# Fitting an antibody to the glycine cleavage system H protein

The surface this antibody covers on the bacterial glycine cleavage system H protein consists mostly of strands and loops, with glutamates scattered among small nonpolar residues and tyrosines. The binder is an Fv, made of heavy-chain (HC) and light-chain (LC) variable domains.

Target sequence: MNVPEGIKYTKEHEWCRKEEDGTVTIGITDHAQDALGDVVYVELPQVGEEYESGSELAEVESTKATAPVYSPVTGKVVAVNDQVESTPELVNRSPYDEGWLVRMEMSVPSQYSKLLTAESYRKHLEEEEEG

Starting design: VH: EVQLVESGGNLVQPGGSLRLSCEVSGFTLSSYSMSWVRQAPGQGLEWLSIIYSTGYASYAESVKDRFTISRPDSKNTLYLQMNSLRAEDTGTYFCARIQGRIRHGSGVWGQGTTVTVSS VL: DIQMTQSPSSLSASVGDRVTITCQASQDVHSKLNWYQQKPGKAPKLLIYGADTLQTGVSSKFSGSGSGTHFTLTISSLQPEDIATYYCQQLFWDSKSFGGGTKVEIK

A model of the two together, with the target as the first chain:
């Protein structure tokens, strides 16, 4: 499973990357897209909507099941990826690049530093396998 | 203002085919997930099929390979093509717009069209 | 396919009673559960989506709760207009299955 360094993760298998302008980009991990199977539909929020950390921000549906995507941070949606709405398989093919879902302006920036590092997320994945 | 109107229900012999239509108004059909649900006389609801805004379709095991949901781009009409009909397919067929949790679209149902499969 | 089991299959209660209907899933459906009301001869009407969120325009006497495999619909004060059959539906798995329904009547 690919777990890029230099970005943050949640235990619910979201990734969160802080951009140079201070916004964050959010998507699901390579592990999540692999476990989910072929993605056939993505429901994204509207720009301008506000979300609390831990609340459902987006929804990814596969041929098997529906996966909620929880917001890693509290903030306001500033962009969504229109390409994944028309081409949901981008979530499978490019989870950390073309398959991004939402960009947010954080209202509580300290929440970002509390997210998991790549190392901590890999340890989390190992613990889930051990059961 | 939002309306779904089903039509095409009829009496048909086992092994026959029917195409049901669901004409929509008050919204853009291709922007929503749409579903077919049926109800046998005196029985509960049975989900049959969904078509997502992406065009991907999924089916209940009981109708897989016999039924096809479709939504031609140039029409405001959802279809259910039903082939190889059986007596157990008898019932009222509803189309429904699926309530999205994140988007505040209301779940809307049509009034149904009746299919009878009998020799 | 995911089995959705509703209990009871029918009930009778008095006007003003608090009524609770349950829905049990054979596998985890998280919070992806809807409740519907269907009056005789009518199309179903959405009451609750996402297990606990009241649909716009629906009376607040209806409430939903639960997650995972066990869910409840509560009618806080039963009235004659609430005579109907109530259904749950899971939307987590691709089978999108309904429960068998609960018929609610007035004594």
């Amino acid at each position: 499973m690919n777990v890029p360094e230099g970005i943050k993760y949640t235990k619910e298998h979201e990734w969160c990357r802080k951009e140079e302008d201070g916004t964050v980009t959010i998507g699901i991990t390579d592990h999540a897209q692999d476990a989910l199977g072929d993605v056939v539909y993505v429901e994204l929020p509207q720009v301008g909507e506000e979300y609390e950390s831990g609340s459902e921000l987006a929804e990814v549906e596969s041929t098997k099941a529906t996966a909620p995507v929880y917001s890693p941070v509290t903030g306001k949606v500033v962009a969504v990826n229109d390409q994944v709405e028309s081409t949901p398989e981008l979530v499978n093919r490019s989870p950390y690049d073309e398959g991004w879902l939402v960009r947010m302006e954080m209202s509580v920036p300290s929440q970002y530093s509390k997210l998991l590092t790549a190392e901590s997320y890999r340890k989390h994945l190992e613990e889930e396998e051990e059961g | 203002e939002v309306q779904l109107v089903e039509s095409g229900g009829n009496l048909v012999q086992p092994g026959g085919s029917l195409r049901l239509s669901c004409e929509v108004s008050g919204f853009t059909l291709s922007s929503y997930s749409m579903s077919w649900v049926r109800q046998a006389p005196g029985q509960g609801l049975e989900w049959l099929s969904i078509i997502y805004s992406t065009g991907y379709a999924s089916y209940a095991e009981s109708v897989k390979d016999r039924f096809t949901i479709s939504r031609p781009d140039s029409k405001n009409t959802l279809y259910l093509q039903m082939n190889s009909l059986r007596a157990e397919d008898t019932g009222t067929y509803f189309c429904a717009r699926i309530q999205g949790r994140i988007r505040h679209g209301s779940g809307v149902w049509g009034q149904g069209t009746t299919v009878t499969v009998s020799s | 396919d995911i089995q959705m089991t509703q209990s009871p299959s029918s009930l009778s209660a008095s006007v003003g009673d608090r009524v609770t209907i349950t829905c049990q899933a054979s596998q985890d459906v998280h919070s992806k559960l809807n409740w519907y009301q269907q009056k005789p001869g009518k199309a179903p009407k959405l009451l609750i989506y996402g297990a606990d969120t009241l649909q716009t325009g629906v009376s607040s006497k209806f409430s939903g709760s639960g997650s995972g495999t066990h869910f409840t619909l509560t009618i806080s004060s039963l009235q004659p207009e609430d005579i109907a059959t109530y259904y749950c539906q899971q939307l987590f798995w691709d089978s999108k299955s309904f429960g068998g329904g609960t018929k609610v009547e007035i004594k």

All structures and binding outcomes here are computed rather than measured. Numbering is sequential along each chain, not by an antibody scheme. Each variant is built on and compared with the baseline, the best design so far.

## HC CDR3 and its neighbours

Problem 1. HC Ile102, in CDR3, rests against target Glu43, Pro45, Leu57 and Ala58, and its backbone hydrogen-bonds to Glu43. In LC CDR3, Phe92 lies against target Ala65 and Thr66, while Lys96 forms a salt bridge with target Glu61. True or false: HC I102Y with LC F92I and K96N strengthens binding.

Solution. False; predicted binding gets far weaker, and no reliable pose emerges. Crowding, lost packing or the missing charge could each contribute.

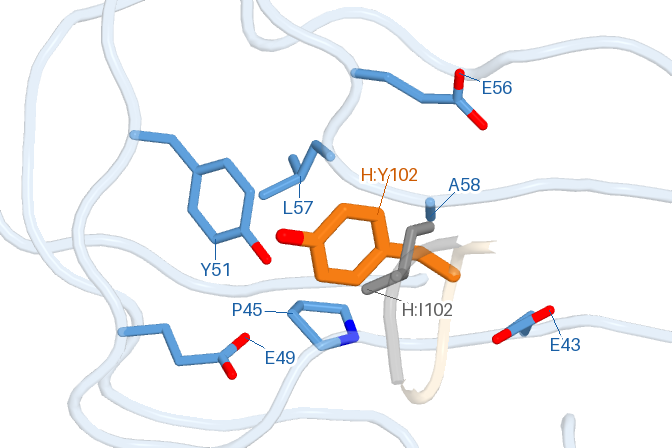
HC I102Y, with the old side chain gray, the new one orange, and target residues including Glu43, Pro45 and Leu57 blue. Here and below, any dashes link polar atoms that lie close in one sampled model; a bond that most other predictions lack is treated as absent in the text.

Problem 2. HC Ile98, in CDR3, makes no lasting contact with the target. Could you say whether I98H is favourable?

Solution. No, it is predicted to be very unfavourable, and the binder cannot be placed with confidence. Contacts do not explain this; perhaps isoleucine supports the loop's shape.

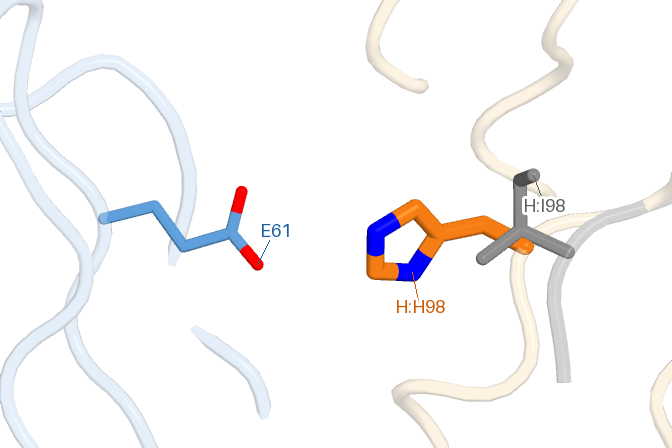
HC I98H with target Glu61.

Problem 3. HC Ser53, in CDR2, grazes target Tyr41, and HC Ile102 occupies the patch around target Pro45. Is the HC S53M and I102M variant a better binder than the baseline?

Solution. No, it is modelled as a far poorer one. With two mutations and no trustworthy pose, the cause remains unclear.

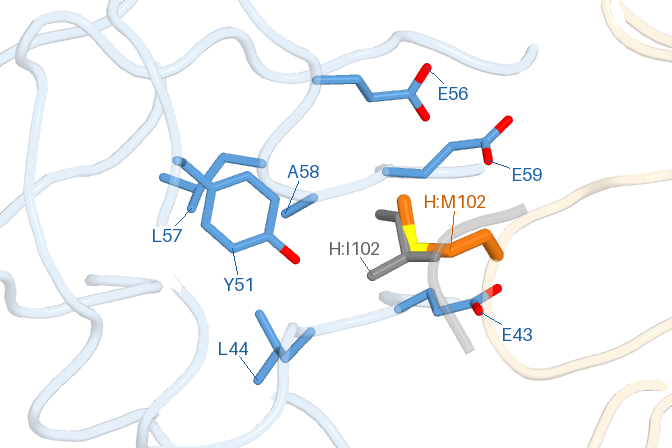
HC I102M near target Glu43, Leu57 and Ala58.

Problem 4. HC Ser33, in CDR1, brushes target Tyr41. S33T: keep or toss?

Solution. Either; predicted binding is about the same, and the baseline keeps serine. Threonine touches Tyr41 just as lightly, so its extra methyl group apparently adds little.

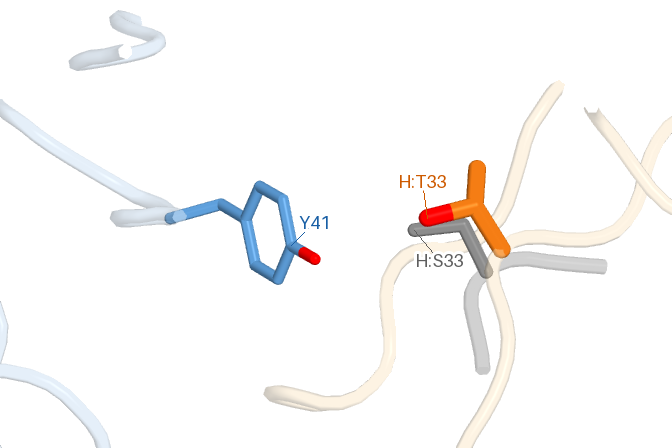
HC S33T beside target Tyr41.

Problem 5. HC Arg101, in CDR3, forms a salt bridge with target Glu56, as LC Lys96 does with target Glu61. Explain what HC R101H with LC K96R does to binding.

Solution. The pair severely impairs predicted binding and leaves no dependable pose, so the starting design remains the baseline. Histidine is mostly uncharged and arginine is bulkier than lysine, so either bridge might suffer.

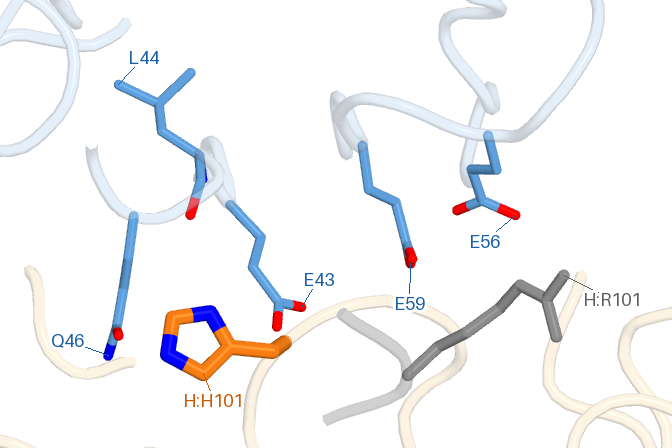
HC R101H laid onto the earlier design's pose, near target Glu43, Glu56 and Glu59.

## From HC CDR2 across to LC CDR3

Problem 6. HC Thr54, in CDR2, hydrogen-bonds to the backbone of target Val40 and touches target Tyr41 and Pro88. HC Gly100, in CDR3, scarcely reaches target Glu43. True or false: T54N with G100R strengthens binding.

Solution. True, predicted binding improves, and both mutations enter the baseline. HC Asn54 keeps the Val40 bond and Tyr41 contact, while HC Arg100 lies against Glu43 and forms a salt bridge with it. Nearby, HC Ser53 gains a hydrogen bond to Tyr41, though some packing elsewhere is lost. The new charge pair is a plausible cause, but neither mutation is tested alone.

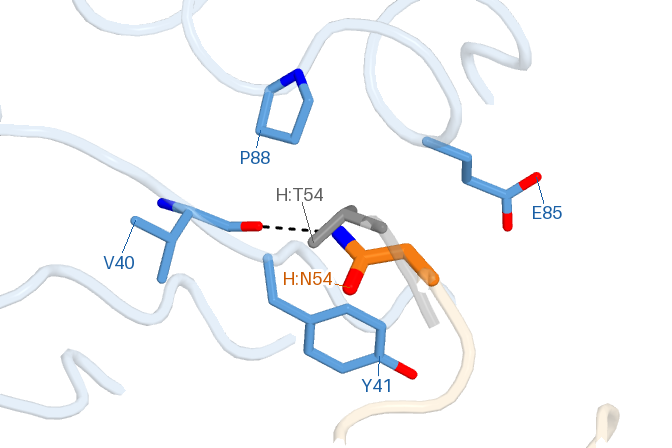
HC T54N with target Val40, Tyr41, Glu85 and Pro88.

Problem 7. LC Asp94, in CDR3, touches target Lys64, and their backbones share a hydrogen bond. Is D94A a favourable change?

Solution. Yes, it is computed to be favourable and is carried forward. Alanine retains the backbone bond, and HC Arg101 gains a salt bridge to target Glu49. Shedding a negative charge may reduce repulsion from this acidic target.

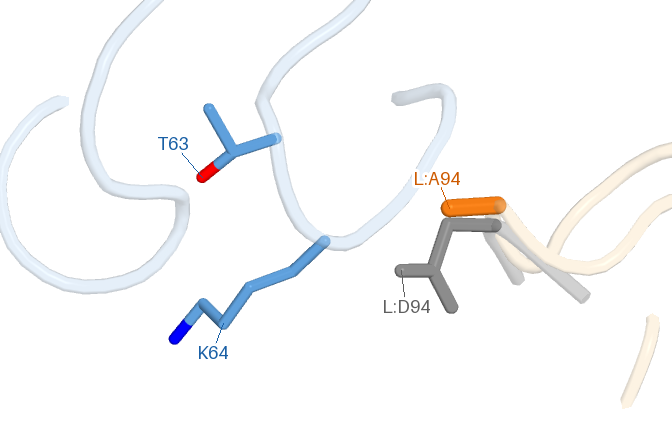
LC D94A beside target Thr63 and Lys64.

Problem 8. HC Tyr56, in CDR2, leans on target Val40, and the backbone of LC Leu91, in CDR3, bonds to target Thr66. Does HC Y56W with LC L91Q make a better binder?

Solution. No, it makes a poorer one by prediction. HC Trp56 reaches both Val40 and target Thr63, and LC Gln91 keeps the backbone bond, so the contacts do not account for the decline.

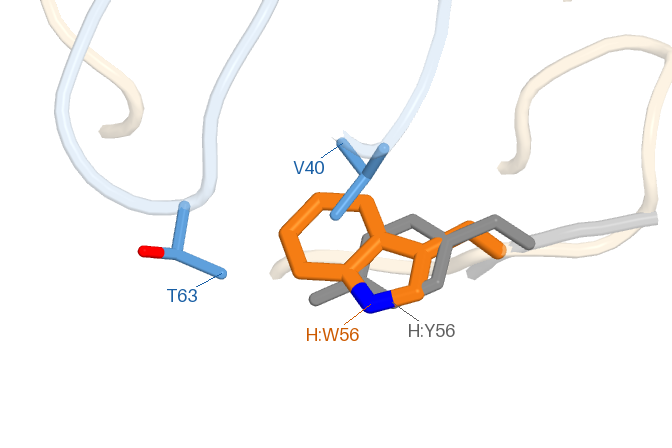
HC Y56W with target Val40 and Thr63.

Problem 9. LC Lys96 pairs with target Glu61 and now also hydrogen-bonds to target Thr66. K96H: keep or toss?

Solution. Toss; predicted binding worsens sharply. Histidine holds no steady contact, and a new bridge from HC Arg100 to Glu61 does not compensate. The site probably needs lysine's particular combination of charge, reach and slenderness.

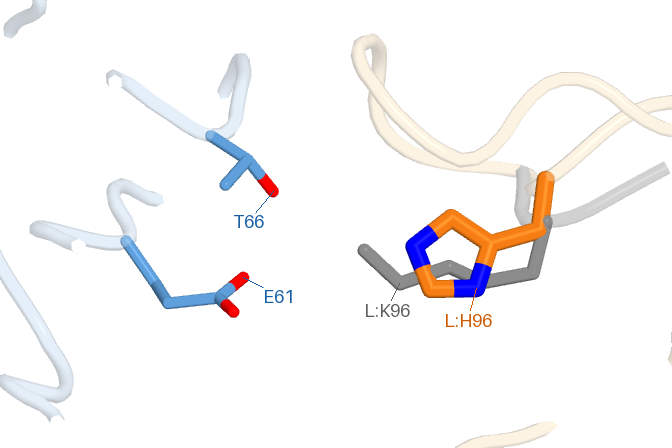
LC K96H with target Glu61 and Thr66.

## The HC loops around target Glu43

Problem 10. In this baseline, HC Arg103, in CDR3, hydrogen-bonds through its backbone to target Glu59. Explain what R103A does to binding.

Solution. It leaves predicted binding essentially unchanged, and arginine stays. Alanine only skims Glu59, suggesting that neither the bond nor the long side chain contributes much here.

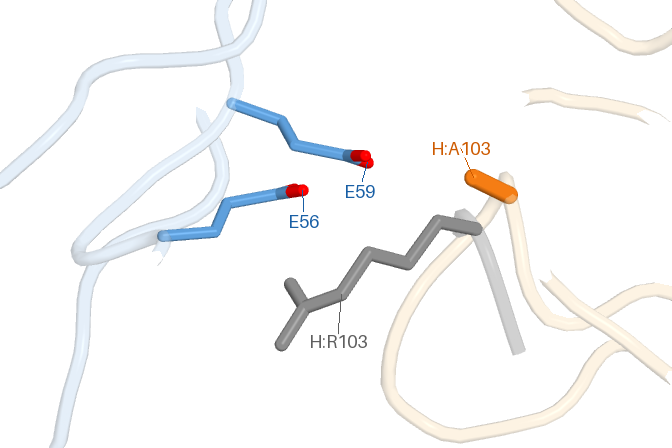
HC R103A near target Glu56 and Glu59.

Problem 11. HC Tyr56 contacts target Val40, and HC Arg101 bridges to target Glu49. True or false: Y56V with R101K strengthens binding.

Solution. False; modelled binding gets weaker. HC Val56 still meets Val40, while HC Lys101 trades the bridge for packing and a backbone hydrogen bond with target Glu43. Losing the aromatic ring or rearranging CDR3 could be responsible.

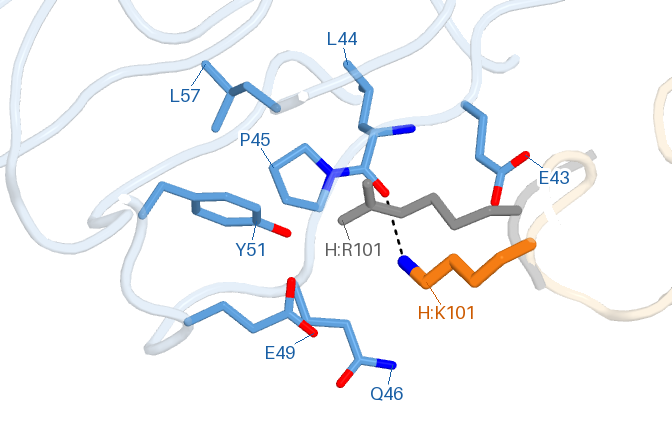
HC R101K near target Glu43, Pro45 and Glu49.

Problem 12. HC His104, in CDR3, has no persistent target contact. Could you say whether H104K is favourable?

Solution. Yes, the prediction is favourable, and it joins the baseline. Lysine has no persistent contact either, but HC Ile102 gains packing and a backbone bond with target Glu43, and LC Phe92 gains a backbone bond to target Thr66. HC Asn54 loses touch with target Tyr41. The benefit seems indirect, perhaps through loop shape or added positive charge.

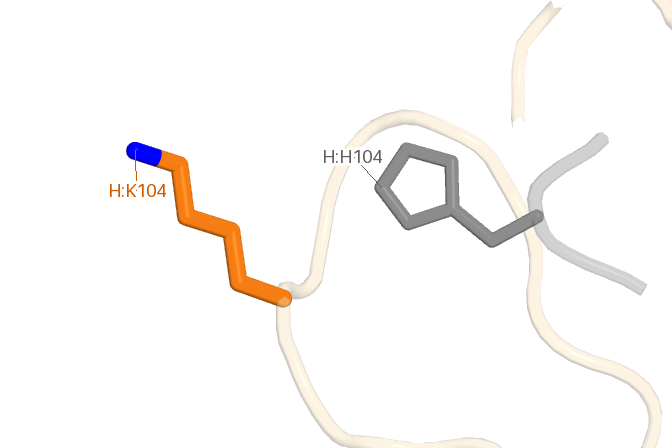
HC H104K, with the old binder laid onto the new pose and no target residue close enough to draw.

Problem 13. HC Ser53 now bonds to the backbone of target Glu85. HC Ile102 nestles among target Glu43, Leu44, Pro45, Glu56 and Ala58. Is the S53K and I102M variant a better binder?

Solution. No, they are predicted to be on par, and the baseline stands. HC Lys53 lies against target Tyr41 and bridges to Glu43, while HC Met102 touches only Glu43 and Ala58. New charge pairing may offset lost packing. Methionine is tolerated here, so it may not by itself explain Problem 3.

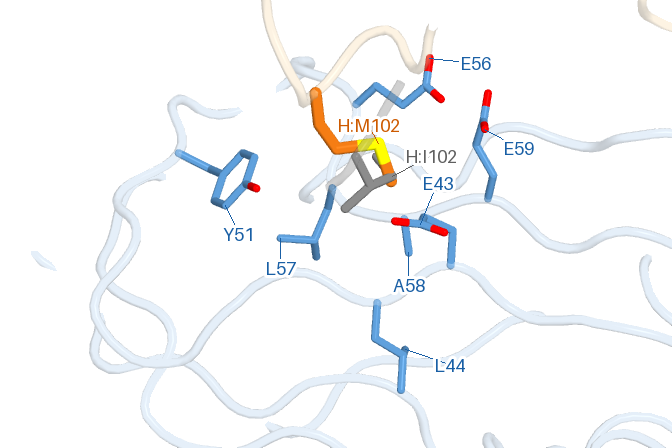
HC I102M near target Glu43, Glu56 and Ala58.

Problem 14. HC Ser33 now sits against target Tyr41, HC Ser58 in CDR2 has no stable contact, and HC Arg101 bridges to target Glu56. S33N, S58M and R101M together: keep or toss?

Solution. Keep; predicted binding improves, and all three enter the baseline. HC Asn33 stays against Tyr41, and HC Met58 grazes target Ser62 and Thr63. HC Met101 meets target Glu59 and bonds through its backbone to target Glu43, while HC Arg103 gains contact with target Pro45. A closer fit may outweigh the lost bridge, though no single mutation can be credited.

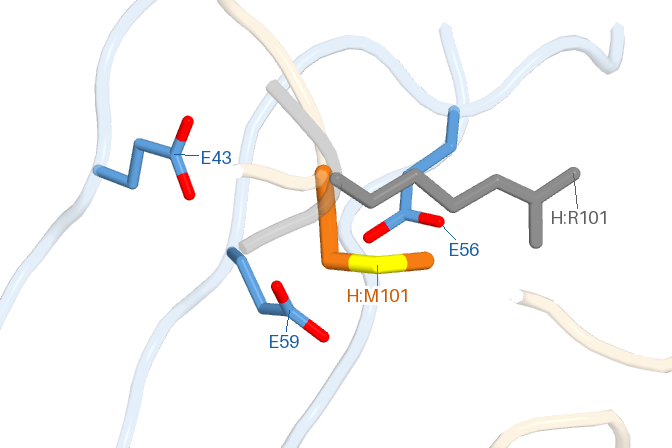
HC R101M with target Glu43, Glu56 and Glu59.

## LC CDR3 beside target Ala65

Problem 15. LC Phe92 covers target Ala65 and Thr66 and shares a backbone hydrogen bond with Thr66. Explain what F92L does to binding.

Solution. It impairs predicted binding, so phenylalanine stays. Leucine preserves the bond but loses the packing, and several HC contacts shift. The broad ring probably covers this spot better than a branched side chain.

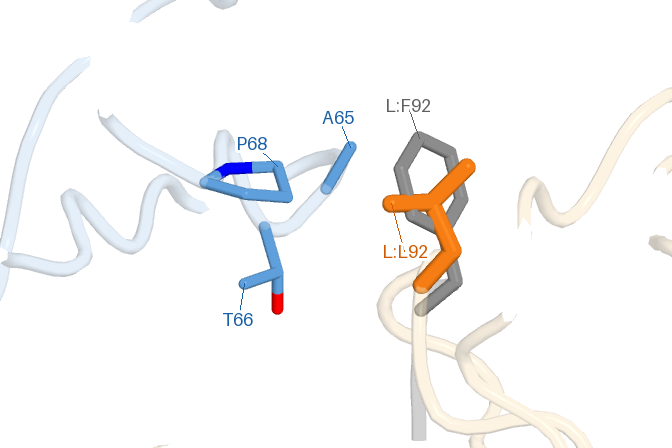
LC F92L with target Ala65, Thr66 and Pro68.

## The whole interface

The best design is the variant from Problem 14, predicted to bind far better than the start, with a confidently modelled interface. It carries HC S33N, T54N, S58M, G100R, R101M and H104K, plus LC D94A.

Final design: VH: EVQLVESGGNLVQPGGSLRLSCEVSGFTLSSYNMSWVRQAPGQGLEWLSIIYSNGYAMYAESVKDRFTISRPDSKNTLYLQMNSLRAEDTGTYFCARIQRMIRKGSGVWGQGTTVTVSS VL: DIQMTQSPSSLSASVGDRVTITCQASQDVHSKLNWYQQKPGKAPKLLIYGADTLQTGVSSKFSGSGSGTHFTLTISSLQPEDIATYYCQQLFWASKSFGGGTKVEIK

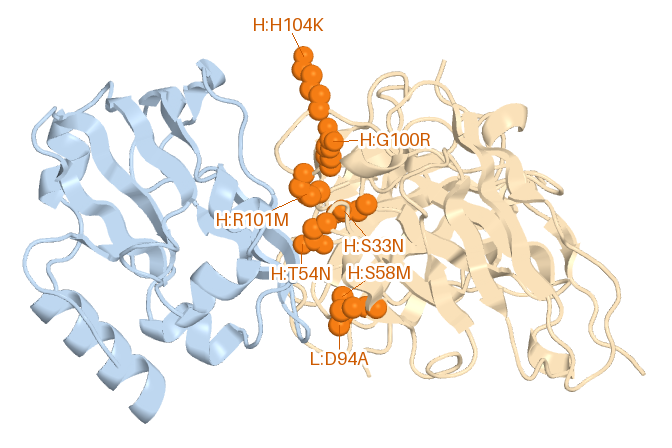
The final complex, with the target pale blue, the binder pale orange and side chains that differ from the start as orange spheres.

On the light chain, the predictions favour lysine at 96, facing target Glu61, and phenylalanine at 92, over target Ala65 and Thr66. Alanine suits LC 94, where the backbone supplies the hydrogen bond. LC Lys32, never varied, pairs with target Glu56 and Glu59.

On the heavy chain, Ile102 supplies nonpolar packing around target Pro45, Leu57 and Ala58, while Tyr52, Asn54 and Tyr56 surround target Val40. The predictions favour lysine at HC 104 and, within combined mutations, arginine at 100 and methionine at 101. Positive charge thus seems useful only at some positions, since arginine proves dispensable at HC 101 and 103.

The predictions argue against replacing LC Lys96 or Phe92, or putting histidine at HC 98. Tyrosine at HC 102 and replacements for HC Tyr56 also deserve caution, although they appear only alongside other mutations.